The target was an ANTAR domain-containing protein from Pseudonocardia.

Target sequence: MAGTLVDLGPARENGAATDEDLRARVEQLESALRSRPVIEQAKGMLMQSQRCTEDAAFRLLIGISQAVNRKLRDIAAEIVDSLSAGQPIPEDAARALAAERAQAARRDGDGAPRR

Starting antibody Fv, numbered sequentially along each chain: VH: DVQLQESGPSLVKPSQTLSLTCSVTGDSISIDSVSWIRKFPGNRLEYMGFVEDDGVTLYNPSLKSRISITRDTSKNQYYLDLNSVTTEDTATYYCANRPPYYWGQGTLVTVSA VL: DIVLTQSPATLSVTPGNSVSLSCRASQSIGDFLHWYQQKSHESPRLLIKYASTRHSGIPSRFSGSGSGTDFTLSINSVETEDFGMYFCQQQRGAPITFGGGTKLEIK

Predicted starting complex, target first:
Amino acid sequence: MAGTLVDLGPARENGAATDEDLRARVEQLESALRSRPVIEQAKGMLMQSQRCTEDAAFRLLIGISQAVNRKLRDIAAEIVDSLSAGQPIPEDAARALAAERAQAARRDGDGAPRR
Amino acid sequence: DVQLQESGPSLVKPSQTLSLTCSVTGDSISIDSVSWIRKFPGNRLEYMGFVEDDGVTLYNPSLKSRISITRDTSKNQYYLDLNSVTTEDTATYYCANRPPYYWGQGTLVTVSA
Amino acid sequence: DIVLTQSPATLSVTPGNSVSLSCRASQSIGDFLHWYQQKSHESPRLLIKYASTRHSGIPSRFSGSGSGTDFTLSINSVETEDFGMYFCQQQRGAPITFGGGTKLEIK
């Protein structure tokens, strides 16, 4: 898996860290960890629907997020919600996914599995 | 309107860590992700990576072993740390939203012995 | 990485005339291309998103066209405030990449 889902910044020092600084960092970490489950669910659904590896599913998800300018968690949640309800994924995500699949096929040209 | 401003040292020695701060002010509620982008001498731009407001990060693979992008929500500040710099890392560094519709003014960082 | 090639590198124009700037992608990127302007001592400004959609507040003399691999930014009746650098950027493939820029200059 490329990229990092959770990352704490270095401690900020203006002499001494405050309890408020530490609380804010904990809240940020907790927020990032809440996003991870839905992102992993979307990866799993993409692995099944596209018959691809976890890394390839993550790259597809990143590509969709990048193409439609939406956060990974939000696009992941929409994919999960749509597929769980038996609905097609949102049109902007579907368009981006089709474009990502076309590019992957050209890059992998010969010998590689299609997605 | 949202305003982004980069700050940090303008000179860093090779092998050290380049550390920059992006301060976001104004209508910050419209910013859900912050990107770092650098412009090399000769006008080549490189997208370095981003952090989302929930802490999720993604980095350019060319930099992944050296880069860290983080945030402090209490200060509405975002940070770039680039480890083990060389003279090839001399550039003007920008923070921006994602996609990069709003850019900071940029800060020139020179890596020199 | 997807390479964006901008041409020409420098374009000299008299105010009032129209110009076209080219951006070519090394592989198809659909319409996932943006155009930016950067004047001296300023940060980049978004002009056109998704190949042809003008960003809010951008004058109508700026327009974009193209899809796939060949893209054009057109400036109808260039004004003195338009001189500076112009960059294209793709967000079809990771990582996001930029073109090398076109300098628009007077005369």

All structures and binding outcomes here were predicted, and none was tested by experiment.

I'd call VL D31T + Y50R a predicted loser for binding. VL Tyr50 had hydrogen-bonded to target Asn69 and the Ala67 backbone, while VL Asp31 lay near target Arg95. The design could not be placed reliably and was dropped. Added positive charge near that arginine may have hurt, though neither mutation was tested alone.

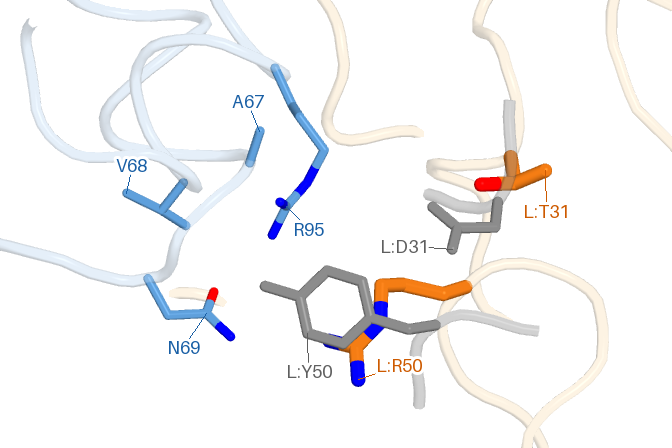
VL D31T + Y50R, with old side chains in gray, new ones in orange, and target Ala67, Asn69 and Arg95 in blue. Dashes in these pictures mark polar contacts in a single prediction; the text follows the consensus of the predictions, so the two can differ.

Introduced into the binder, VH G55A left predicted affinity about the same. Glycine had only grazed target Gln28 and Ala32. The new methyl group rested against Gln28 without evident benefit, so the starting design remained the template.

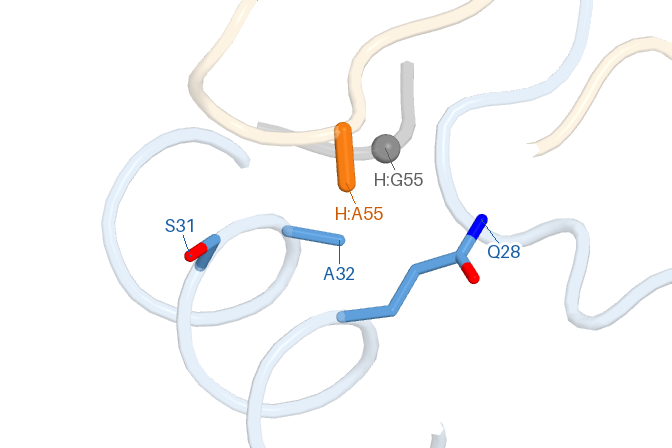
VH G55A beside target Gln28, Ser31 and Ala32.

With VH E52F + V56T, affinity was expected to fall. VH Glu52 had lain against target Lys71 and Leu72, hydrogen-bonding to the latter's backbone, while VH Val56 made only glancing contacts. No dependable pose emerged, perhaps because phenylalanine could not supply that bond, although the threonine may have contributed.

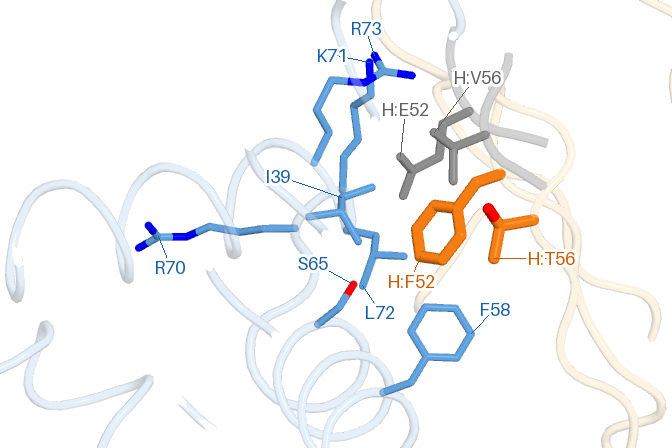
VH E52F + V56T near target Ile39, Lys71 and Leu72.

When introduced, VH D53R + G55I impaired predicted binding. VH Asp53 had formed a salt bridge with target Lys71, which arginine would probably repel, and isoleucine added bulk near target Gln28 and Ala32. Either could explain why the complex became uncertain.

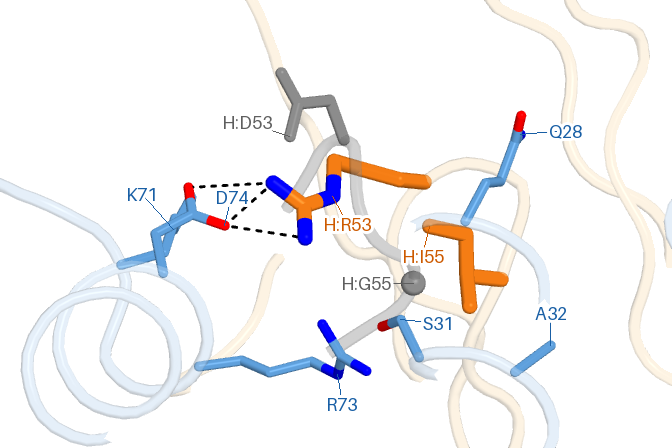
VH D53R + G55I near target Gln28, Ala32 and Lys71.

I'd call VH P99S neutral for predicted binding. Proline had packed against target Asn69, which serine scarcely reached. VH Arg98 gained contact with target Arg70, but two VL hydrogen bonds disappeared, suggesting an even trade. The template kept proline.

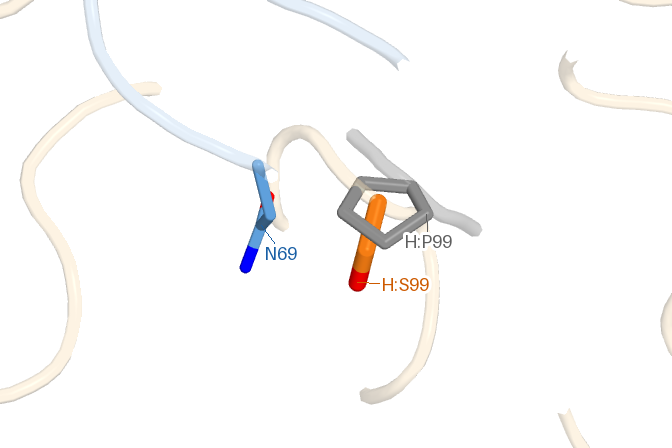
VH P99S beside target Asn69.

Introduced together, VH P99G + VL F32Y improved predicted affinity and gave a new template. VL Tyr32 kept the ring's contact with target Ala67 and also reached Ala96. Glycine largely released target Asn69, while neighbouring VH Arg98 exchanged a hydrogen bond to target Ser65 for packing along Asn69, Arg70 and Lys71. Either the longer aromatic side chain or a more flexible loop may have helped.

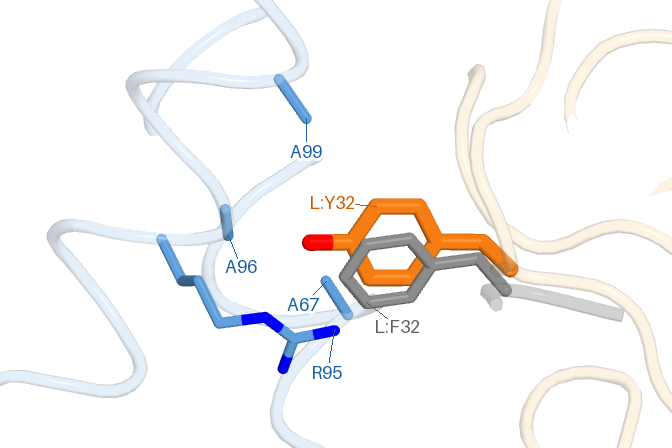
VL F32Y among target Ala67, Arg95, Ala96 and Ala99.

With VH E52V, affinity was predicted to fall sharply. Short, nonpolar valine could not reproduce glutamate's hydrogen bond to the target Leu72 backbone, and no convincing pose remained. This single mutation suggested that glutamate's reach and polarity mattered.

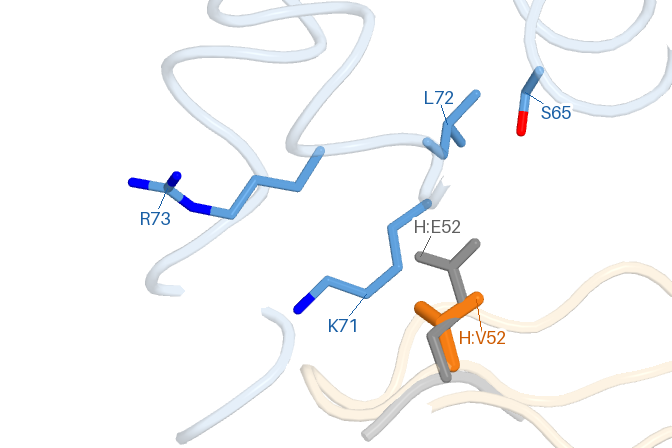
VH E52V overlaid on the template's pose, near target Lys71 and Leu72.

When introduced, VL I96V had little effect on modelled binding. Removing one carbon loosened the packing against target Gln66, apparently at little cost. Isoleucine stayed in the template.

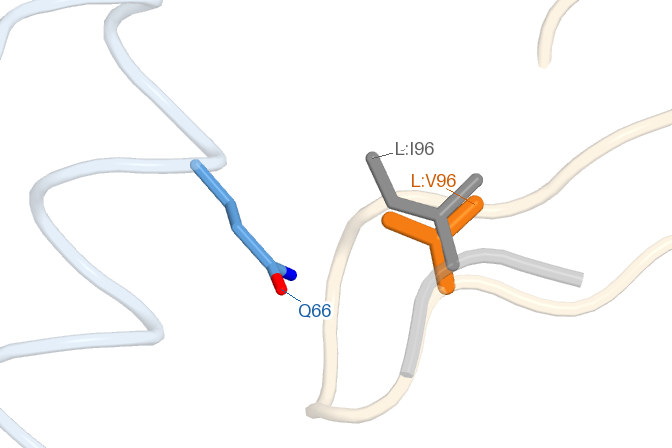
VL I96V beside target Gln66.

I'd call VL Q91S a predicted winner, and it was carried forward. Glutamine had hydrogen-bonded to target Asn69 and the Gln66 backbone. Serine still touched Gln66 and bonded to it through its own backbone, while VL Arg92 gained a hydrogen bond to target Gln103. The smaller residue may have let the loop sit more comfortably.

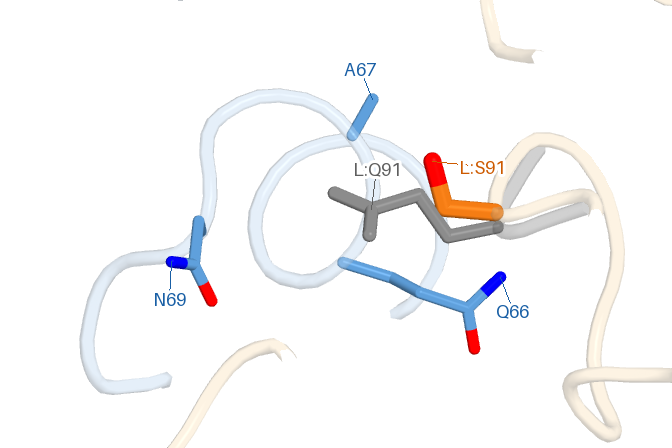
VL Q91S near target Gln66, Ala67 and Asn69.

Introduced together, VH E52P + R98H severely compromised predicted affinity. Glutamate had bonded to the target backbone at Leu72, and arginine at Arg70 while lying along the surrounding loop. With both long, polar side chains replaced, the binder found no reliable placement. The histidine's share of the damage was unknown.

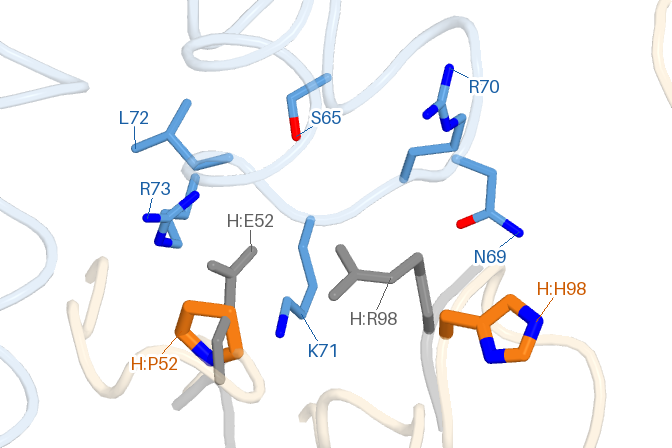
VH E52P + R98H overlaid on the template's pose, near target Asn69, Arg70, Lys71 and Leu72.

With VH L58V, affinity was expected to rise, and the design became the template. Valine kept leucine's hydrophobic contact with target Ile62 but gave up target Gly3. VL Ser91 gained a backbone-to-backbone bond with target Ala67 as other VL contacts lapsed, so the contacts offered no clear explanation.

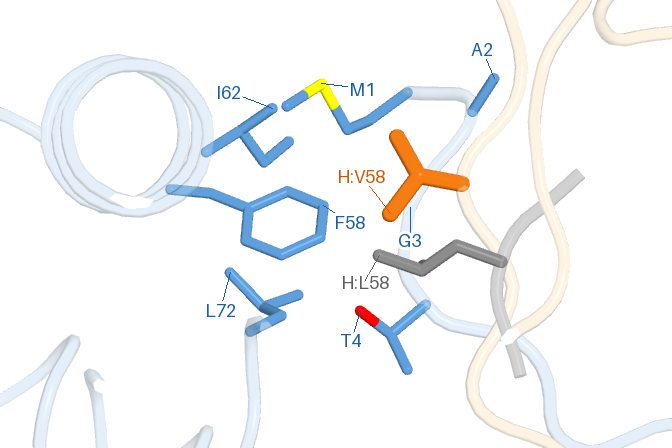
VH L58V near target Gly3 and Ile62.

When introduced, VH Y59L + VL P95S improved predicted binding, and both were kept. Tyrosine had rested on target Ala2 and proline had brushed target Arg59 and Gln66, yet neither replacement made a lasting contact. The benefit was possibly indirect: VH Phe50 now met target Gln66, VH Val56 met target Leu72, and VH Tyr101 hydrogen-bonded to target Asn69.

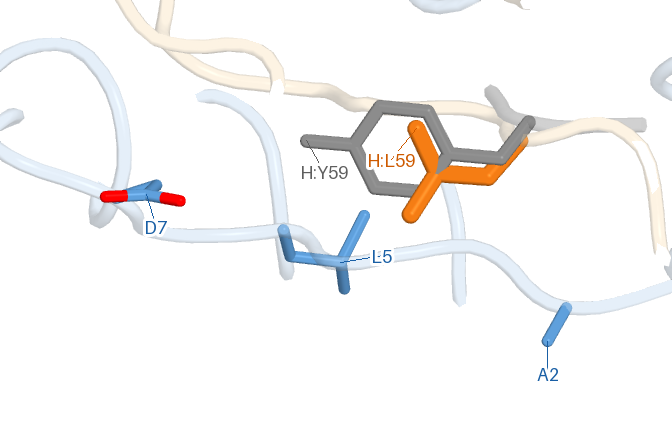
VH Y59L near target Ala2, Leu5 and Asp7.

I'd call VH V58F neutral in the prediction. Phenylalanine leaned on target Ile62 as valine had, so small size alone was unlikely to explain valine's earlier advantage over leucine. The template retained valine.

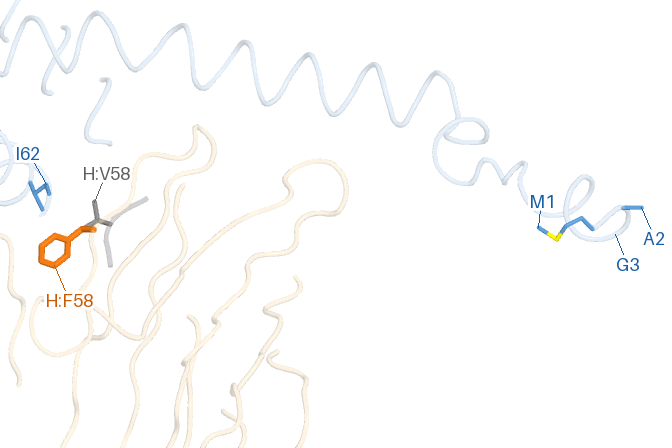
VH V58F near target Met1, Gly3 and Ile62.

Introduced together, VL Y32M + G93S greatly weakened predicted affinity. Methionine still contacted target Ala67 and Ala96 but lacked the hydrogen bond that tyrosine made to the Ala96 backbone. Serine only skimmed target Gln66. The binder shifted, and VH Gly99 and Tyr101 lost their bonds to target Asn69, effects that could not be assigned to either mutation alone.

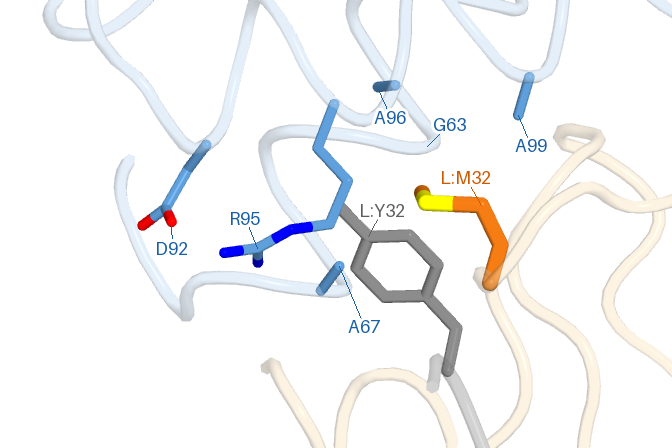
VL Y32M near target Ala67, Arg95 and Ala96.

With VH G99D, affinity was expected to drop steeply. Glycine had bonded to target Asn69 through its backbone. Aspartate also bonded to Asn69, but VH Arg98 and Tyr101 each lost a hydrogen bond to that residue. Since proline and serine had been tolerated earlier, the charge may have upset this network.

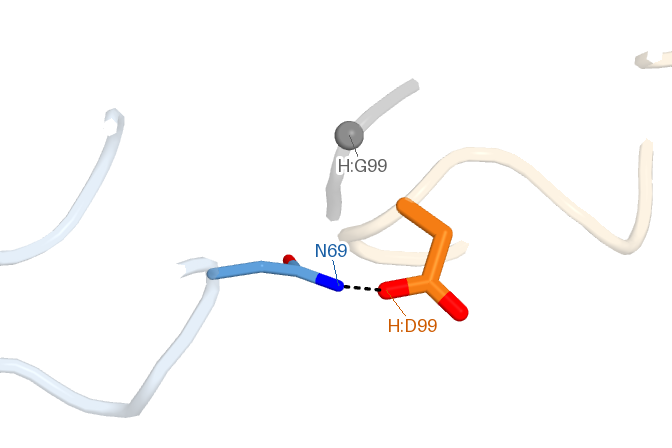
VH G99D beside target Asn69.

When introduced, VL Y50W strongly impaired modelled binding. Tryptophan preserved the bond to the target Ala67 backbone and added packing on Val68. However, the binder moved, separating VL Gln27 from target Gln103 and VL Arg92 from target Ala99. The larger ring seemed to fit only at the expense of other contacts.

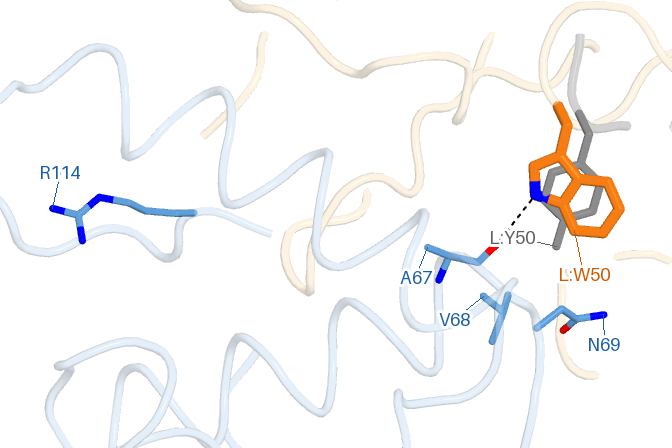
VL Y50W near target Ala67, Val68 and Asn69.

I'd call VL Y32K a predicted loser by a wide margin. Lysine retained contact with target Ala67 but lost both the packing and the backbone hydrogen bond at Ala96. A flexible cation was apparently a poor substitute for a ring tipped with a hydroxyl.

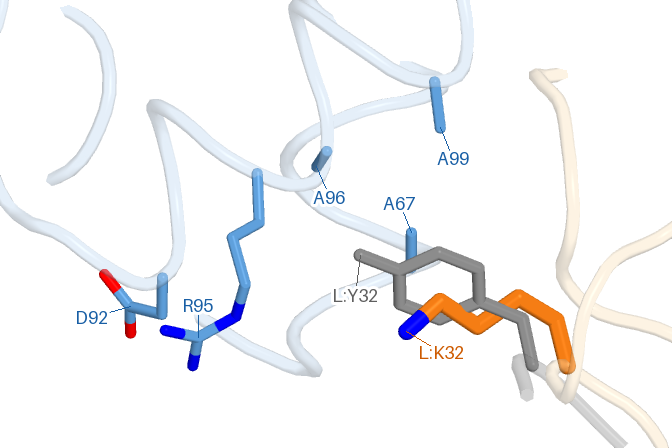
VL Y32K near target Ala67, Arg95 and Ala96.

Introduced together, VH Y101H + VL D31R compromised predicted affinity. Histidine failed to keep tyrosine's hydrogen bond to target Asn69, and arginine abolished aspartate's salt bridge with target Arg95 without finding another partner. Either loss could have been responsible, and the template stood.

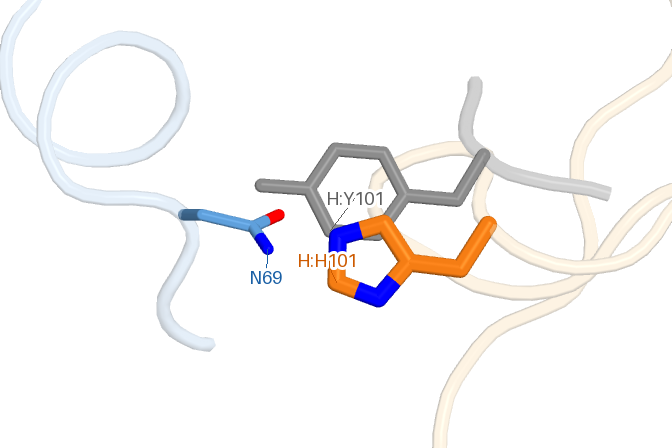
VH Y101H beside target Asn69.

The best design carried VH L58V + Y59L + P99G and VL F32Y + Q91S + P95S. It was predicted to bind far better than the starting antibody, with moderate confidence in its interface.

Final sequence: VH: DVQLQESGPSLVKPSQTLSLTCSVTGDSISIDSVSWIRKFPGNRLEYMGFVEDDGVTVLNPSLKSRISITRDTSKNQYYLDLNSVTTEDTATYYCANRGPYYWGQGTLVTVSA VL: DIVLTQSPATLSVTPGNSVSLSCRASQSIGDYLHWYQQKSHESPRLLIKYASTRHSGIPSRFSGSGSGTDFTLSINSVETEDFGMYFCQQSRGASITFGGGTKLEIK

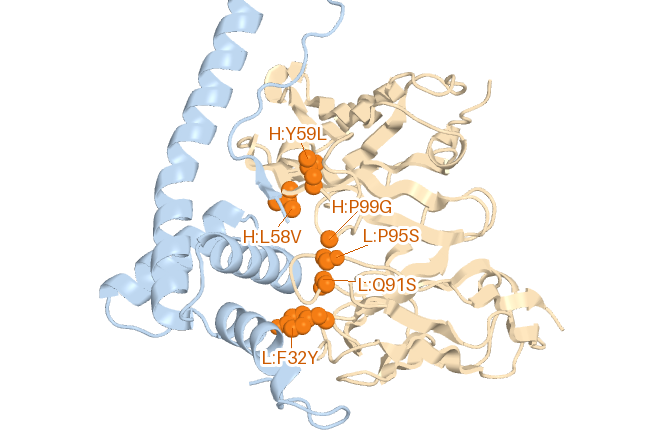
The final complex, with the target in pale blue, the binder in pale orange, and side chains that differ from the start as orange spheres.

Overall, the predictions favored a binder that gripped the target from Gln66 to Leu72, often by its backbone. Acidic VH Glu52 and Asp53 suited target Lys71 and the adjacent backbone, while VH Arg98, Gly99 and Tyr101 surrounded target Asn69 with hydrogen bonds. Tyrosines at VL 32 and 50 reached the target backbone at Ala96 and Ala67, respectively, and VL Asp31 paired with target Arg95. Serine was preferred to glutamine at VL 91, and either valine or phenylalanine at VH 58 covered target Ile62. The predictions disfavored designs that removed or reversed those acidic charges, placed aspartate at VH 99, exchanged the ring at VL 32 for a flexible chain, or enlarged the ring at VL 50.